The target is a DUF2750 domain-containing protein from Streptomyces.

Target sequence: MGEAEAARAYGRYPELLPEFVRDARGEDGRQVVVLRWEESQELARLSLSRFPAWNSVSLDWSAVPPVESVEWDDGAGFAAVLRRYGAGADAVVVFWGDLSVPTVVMPVDVAVRRAAELWDVGPEFWTYPLDGDVLVEARWGSPVVVGRIPSDPAQAPAPVP

Starting nanobody, numbered sequentially along the chain: QVQLQESGGGLVQAGGSLRLSCTTSGFTSSKLIISWFRQAPGEEREFVGAILVIVGRTDYADSVEGRFTISRDNAKNTFYLQMNSLKTEDTAVYYCARPRELRFGSRSEADYGVWGQGTQVTVSS

Predicted complex (target, then binder):
């Protein structure tokens, strides 16, 4: 998919975001920022896009071995990973495998509290604790994977899901 | 605790330009939203503009759109308000502020919890 085609597809269905995000009157939803395509790409270039990938939704963990893998158990494992790796960050970026769902930024504690609802959006997503050095992959039927963001962008193809 | 300090205010003729600075003290230079407000004597604080720091998204009050620009020095915890084509009605004390919650675009001063001390801008005709 070309860059211009991806930009047109991006964020087309914001109604697929979790209910708490769409509830602008809710305490947690008011703390979520929905990103534009260009903003999402900028943050992806600092994180998700630096990882080698087999395709738009599958990172190549053989090329960048994970620093941690944690069993998924109704969100507790994901929440624990976010607490550990997000402790120094104010917010996380959430990139969805479905490009039509827009990228969001939210406080770490909101993401921890709402982990199960983030999971329900689709089969995979990635979280990037801002200014951190890790990316967290969540995928249905798989362990939660933590990877150190490669410092050399020459290794990473630039596809953004 | 994060603190904000404005500087760069002064006296300028109508049609002129001035650049204000907002320096953050504290650790988190990549945070998140910085807004500018202004207050003329006897009035409430009025929203001027905001920047979502991590991606550079800006929002401006209609009264300053096209004349004022918010930017960031990526190497420092400093944010700028570039004010061009100044008018006498721009005379005010200017404040930078951070919201209590991660909420971009709020124009209500009540949503902001950290404020600087202010810097006076006076535009003479």
């Amino acid at each position: 998919m070309g860059e211009a085609e991806a930009a047109r597809a991006y964020g087309r269905y914001p109604e697929l975001l979790p209910e708490f995000v769409r509830d602008a009157r809710g305490e947690d939803g008011r703390q979520v920022v929905v990103l534009r395509w260009e903003e999402s790409q900028e943050l992806a270039r600092l994180s998700l896009s630096r990882f080698p990938a087999w395709n738009s939704v599958s990172l190549d963990w053989s090329a960048v071995p994970p620093v941690e893998s944690v069993e998924w158990d109704d969100g507790a494992g994901f929440a624990a990973v976010l607490r550990r790796y997000g402790a120094g960050a104010d917010a996380v970026v959430v990139f969805w495998g479905d490009l039509s769902v827009p990228t969001v930024v939210m406080p770490v504690d909101v993401a921890v509290r709402r982990a199960a609802e983030l999971w329900d959006v689709g089969p995979e997503f990635w979280t990037y604790p801002l200014d951190g050095d890790v990316l967290v992959e969540a995928r249905w039927g798989s362990p939660v994977v933590v990877g150190r963001i490669p410092s050399d962008p020459a290794q990473a193809p630039a596809p953004v899901p | 605790q994060v603190q904000l300090q404005e500087s760069g205010g002064g006296l300028v003729q109508a049609g002129g330009s001035l650049r204000l600075s907002c320096t953050t003290s504290g650790f988190t230079s990549s945070k998140l939203i910085i807004s500018w407000f202004r207050q003329a004597p006897g009035e409430e604080r009025e929203f001027v503009g905001a920047i979502l720091v991590i991606v550079g998204r800006t929002d401006y009050a209609d009264s300053v759109e096209g004349r004022f620009t918010i930017s960031r020095d990526n190497a420092k915890n400093t944010f700028y308000l570039q004010m061009n084509s100044l008018k006498t009605e721009d005379t005010a004390v200017y404040y930078c502020a951070r919201p209590r919650e991660l909420r971009f675009g709020s124009r209500s001063e009540a949503d902001y919890g950290v404020w600087g001390q202010g810097t006076q801008v006076t535009v003479s005709s």

All structures and binding effects described here were predicted by computer, not measured in a lab.

The first variant combined T28V, S30D, V55E and L102R, and its predicted binding was far weaker than the starting design's. In the starting nanobody, V55 had rested against the target's E39 and L43, and L102 against its Q31, V105, M106 and P107. T28 had only grazed target D90, and S30 had no steady partner. The variant could not be placed reliably. A negative charge beside E39 and a positive one on a largely hydrophobic patch were plausible, though unseparated, causes.

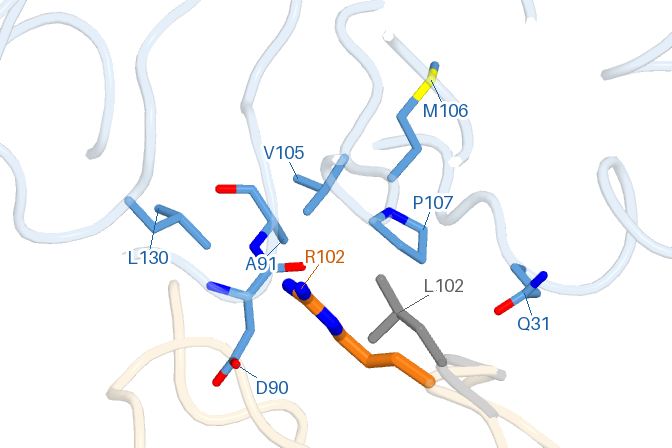
L102R laid onto the earlier pose, with the old side chain in gray, the new one in orange and target residues, including V105, M106 and P107, in blue. These views use one predicted model apiece and draw its polar contacts as dashes; the description keeps to bonds found in a majority of the models.

L52F, V55N, R57Y and L102V together also made predicted binding much weaker, leaving no dependable pose. The nanobody's R57 had formed a salt bridge with target E39 and a hydrogen bond to the backbone of target V34. Tyrosine cannot make that salt bridge, and the mutations at 55 and 102 may have cost hydrophobic packing as well.

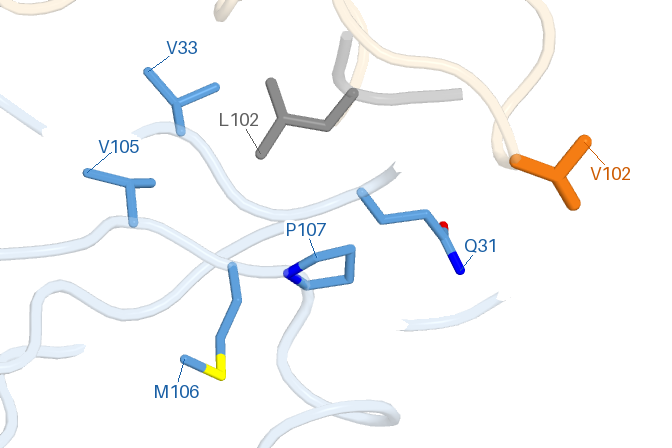
L102V laid onto the earlier pose, near target Q31, V33, V105, M106 and P107.

With R103H alone, predicted binding became far stronger. The nanobody's R103, in CDR3, had sat close to the target's R30, pairing positive with positive. Histidine, which is mostly neutral, packed against R30 instead, so the gain probably came from trading repulsion for contact. Binder R57 stopped packing against target E39 but kept the salt bridge. This variant became the running best.

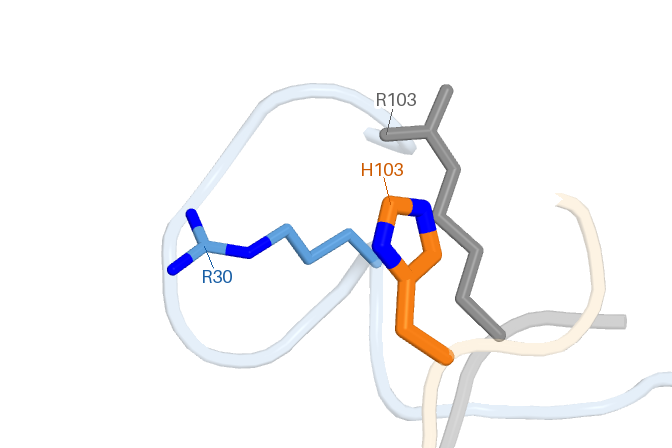
R103H beside target R30.

Adding L52Y and I54D, both in CDR2, weakened predicted binding sharply. Binder I54 had nestled against the target's L43 and L130, while L52 had only brushed its V33. No reliable pose emerged. A charged aspartate seems a poor partner for leucines, although the bulkier tyrosine may have contributed.

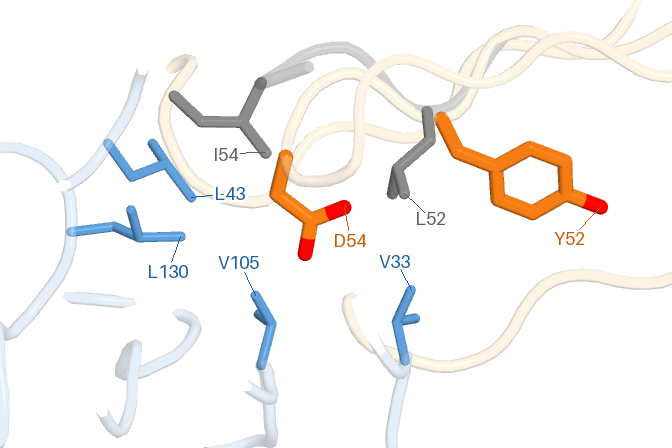
I54D and L52Y laid onto the earlier pose, with target V33, L43, V105 and L130.

Next came L32K in CDR1, for which predicted binding was far weaker. The leucine had lain against the target's D90 and A91. Lysine might look like a natural partner for D90, but the variant had no trustworthy pose. A nearby opposite charge was apparently not enough to accommodate this long side chain.

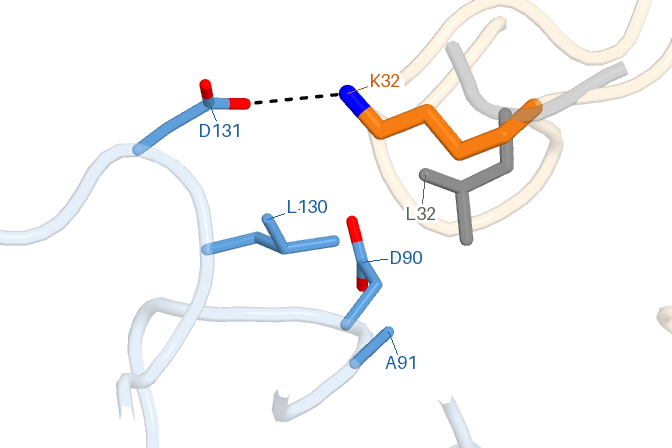
L32K among target D90, A91, L130 and D131.

A variant carrying L32F, V55E, R57S and H103N was predicted to bind much more weakly than the running best. It removed the arginine that had paired with target E39 and put a glutamate near that same acid. It also replaced the side chains resting on the target's D90, A91 and R30. With the pose uncertain, no single mutation could be blamed.

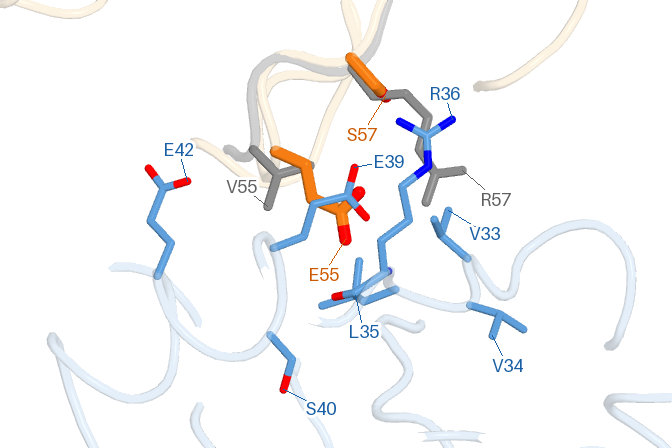
V55E and R57S laid onto the earlier pose, near target V34, R36, E39 and E42.

I54V on its own produced a large drop in predicted binding. Valine is just one carbon smaller than isoleucine, and it still touched the target's L43 and L130. Elsewhere, binder H103 lost its packing against target R30. The contacts at position 54 did not explain so large an effect.

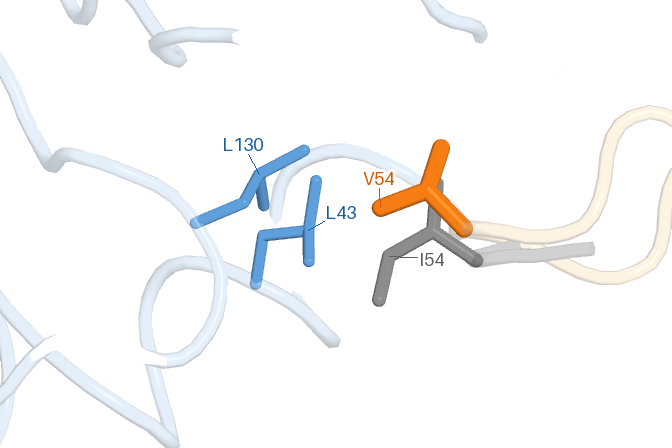
I54V next to target L43 and L130.

H103W left predicted binding essentially unchanged. Tryptophan lay against target R30 as histidine had, while binder L32 lost its contact with target D90. Either ring seemed able to partner the arginine, with no evident reward for extra size. The running best kept H103.

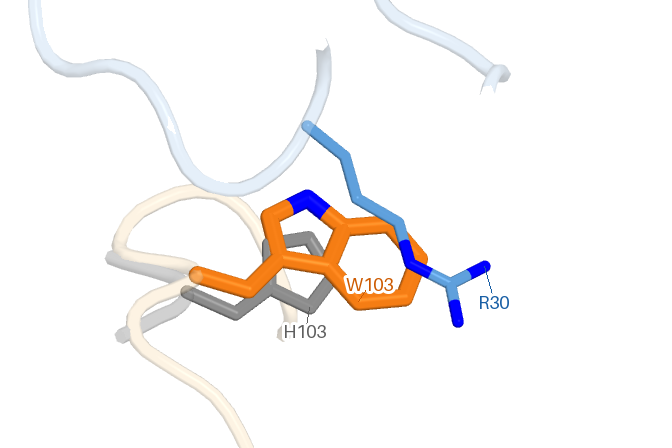
H103W beside target R30.

The next variant brought together L32S, I54V, E101R and L102F, and predicted binding was stronger. Binder S32 formed a hydrogen bond to target D90 in place of leucine's packing. In CDR3, E101 had made a salt bridge with target R30; R101 made one with target D109 instead and hydrogen-bonded to target Q31, despite lying near the target's positive R113.

In the running best, binder L102 had touched only the target's M106 and P107, whereas the larger F102 also reached its V33, D90, A91 and V105. Binder R57 stopped packing against target R36. The new contacts may have outweighed the cost that I54V showed alone, or valine may have fitted better in this setting. All four mutations were carried forward.

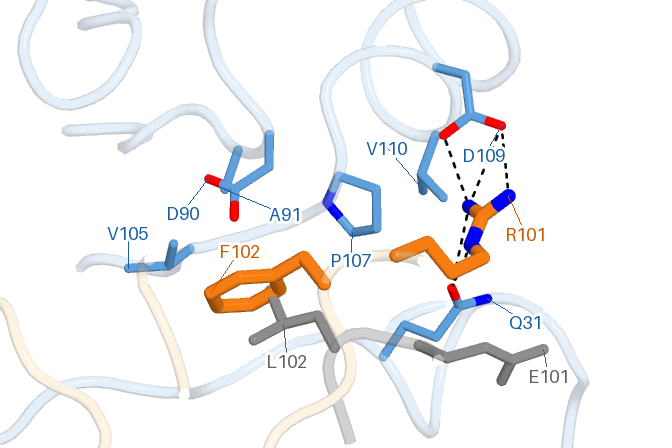
L102F and E101R with target residues including Q31, A91, V105, P107 and D109.

Predicted binding held about level with V55I. Isoleucine met the target's E39 and L43 just as valine had. Binder S30 gained a hydrogen bond to target D131, and binder L52 settled against target V33, but these additions brought no clear benefit. V55 stayed.

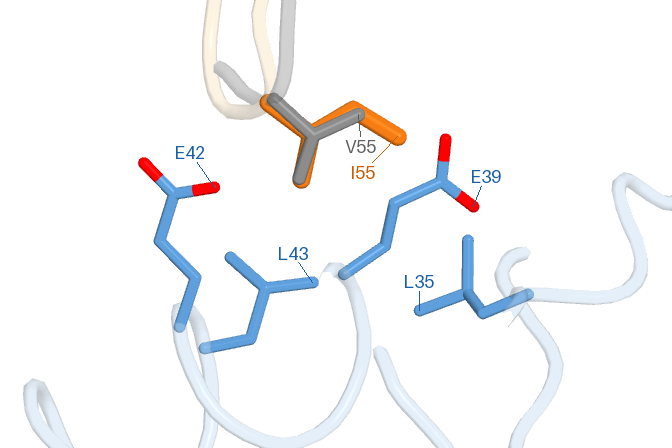
V55I among target L35, E39, E42 and L43.

L52I made predicted binding far weaker. Isoleucine actually packed against target V33, which leucine had only skimmed. However, binder S32 lost its hydrogen bond to target D90, and binder F102 lost contact with target M106. A side chain that branches closer to the backbone may have shifted the neighboring loops, gaining a local contact at their expense.

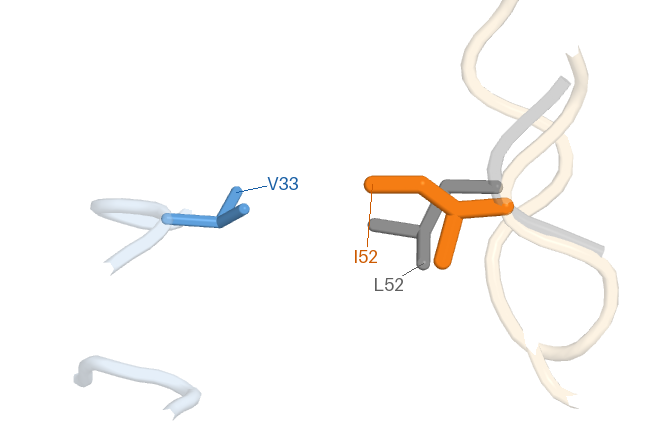
L52I beside target V33.

When S32R was paired with V55E, predicted binding fell steeply, and the nanobody could not be positioned with confidence. A long arginine replaced the small serine that had bonded to target D90, and glutamate again took the position facing target E39. Crowding at the first site or repulsion at the second could have been responsible.

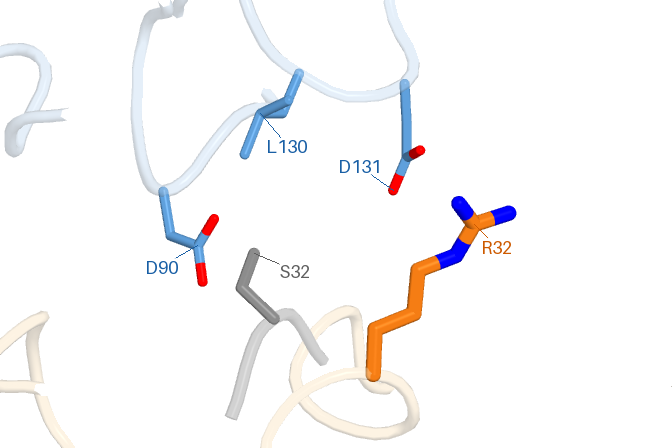
S32R laid onto the earlier pose, near target D90, L130 and D131.

The combination of S32L, R57S, R101S and F102Y gave much weaker predicted binding. It removed the side chains behind the hydrogen bond to target D90 and the salt bridges to target E39 and D109. It also added a hydroxyl to a ring that had occupied mostly hydrophobic surroundings. No convincing pose remained to show which change mattered most.

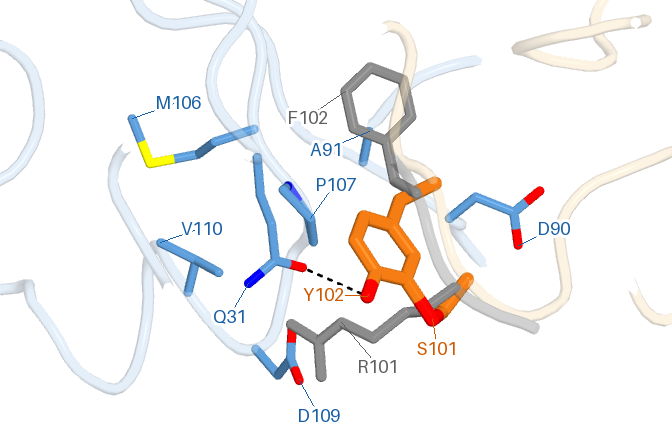
F102Y and R101S with target residues including Q31, M106, P107 and D109.

K31N with F102N likewise left predicted binding far weaker and the pose unresolved. Binder K31 had made only glancing contact with target D90, whereas F102 had covered the patch around the target's V105, M106 and P107. Exchanging that broad ring for a small polar amide was the likelier cause, though it was not tested alone.

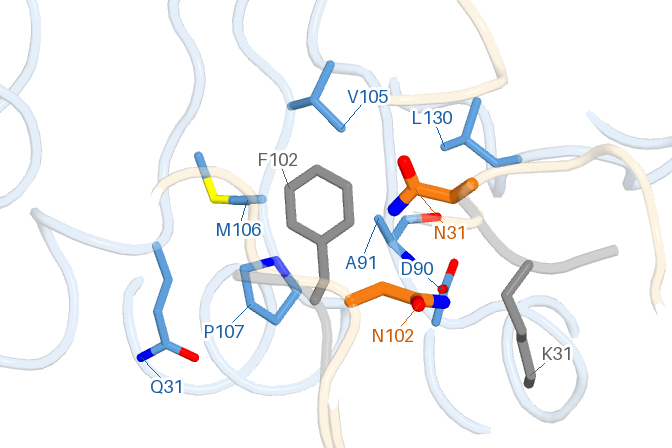
F102N and K31N laid onto the earlier pose, near target D90, A91, V105, M106 and P107.

S29G and V54L together strengthened predicted binding. Position 29, in CDR1, had no lasting target contact before or after. Binder L54 packed against target L43 but gave up valine's contact with target L130. Elsewhere, binder S30 gained packing and a hydrogen bond with target D90, and binder R101 came to rest on target P107. Glycine's flexibility or leucine's shape may have let the loops settle differently. Both mutations joined the running best.

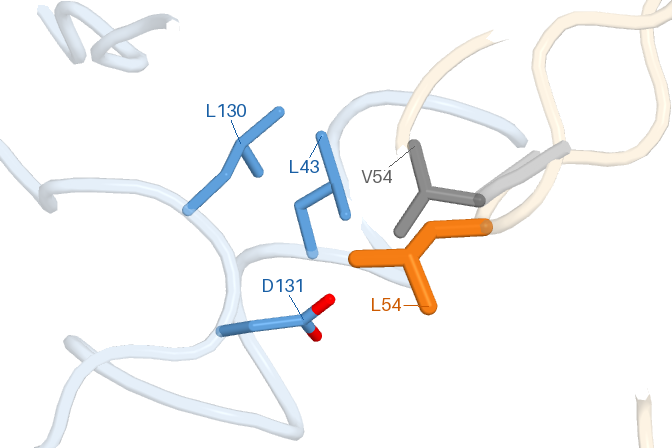
V54L with target L43, L130 and D131.

Restoring two starting residues through S32L and R101E weakened predicted binding. Leucine could not keep serine's hydrogen bond to target D90 and hardly reached the surface. Glutamate paired with target R30 again, at the cost of arginine's links to target D109 and P107. Binder F102 also lost target A91, and binder H103 lost target Q31. New contacts, including a salt bridge from binder R72 to target E42, evidently did not compensate.

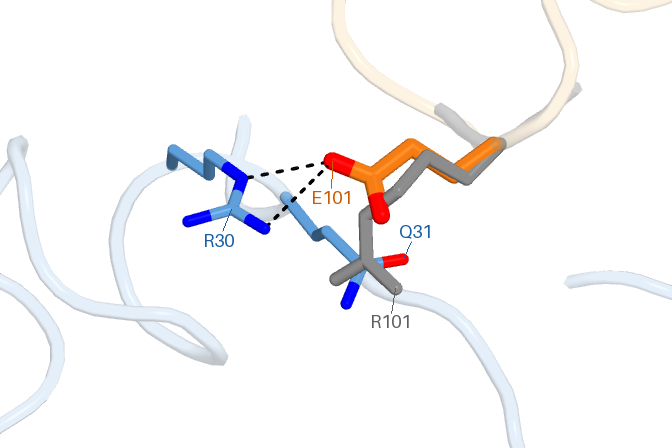
R101E near target R30 and Q31, with the old binder laid onto the new pose.

With S32E, predicted binding was far weaker than the running best's. Where serine had bonded to target D90, glutamate found no steady partner, plausibly because the acids repelled each other. Binder S30 also lost its hydrogen bond to D90, and binder H103 came away from target R30. A new salt bridge between binder R98 and target D90 did not rescue the variant.

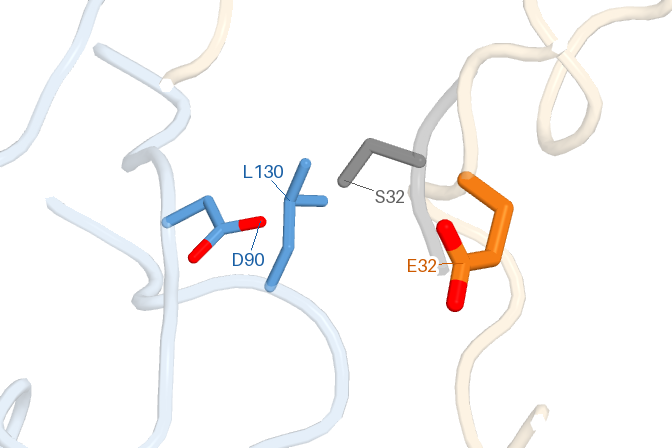
S32E near target D90 and L130.

The best design overall was therefore the one produced by S29G and V54L. Relative to the start, it carried S29G, L32S, I54L, E101R, L102F and R103H, with far stronger predicted binding and a confidently modelled interface.

Final sequence: QVQLQESGGGLVQAGGSLRLSCTTSGFTGSKSIISWFRQAPGEEREFVGAILVLVGRTDYADSVEGRFTISRDNAKNTFYLQMNSLKTEDTAVYYCARPRRFHFGSRSEADYGVWGQGTQVTVSS

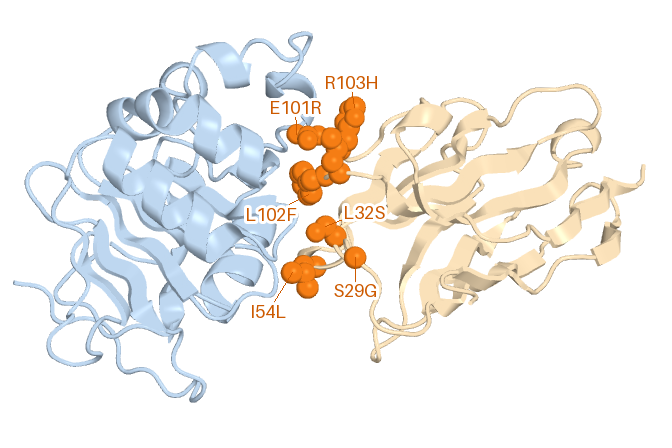
The whole final complex, with the target in pale blue, the binder in pale orange and the side chains that differ from the start as orange spheres.

Against this target, the predictions favor a CDR3 with a largely neutral ring at 103, facing target R30. Replacing arginine there was the only gain traced to a single mutation, and tryptophan served about as well as histidine. They also favor phenylalanine at 102, spread over the target's V33, A91, V105, M106 and P107, and arginine at 101, reaching its Q31 and D109. In CDR1, they favor small hydrogen-bonding serines at 30 and 32 beside target D90. The residues at 32, 101 and 102 arrived together, so their individual shares remain uncertain.

In CDR2, the favored arrangement has leucine at 54 against target L43, valine or isoleucine at 55, and arginine at 57 to engage target E39 and the backbone of target V34. Shape appears to matter here as well as hydrophobicity, since L52I and I54V each sharply weakened predicted binding when made alone.

The predictions argue most directly against a positive charge at 103 and a long charged side chain of either sign at 32. Less directly, because the evidence comes from combined mutations, they discourage acids at 54 or 55, the loss of R57, and small, polar or charged replacements at 102.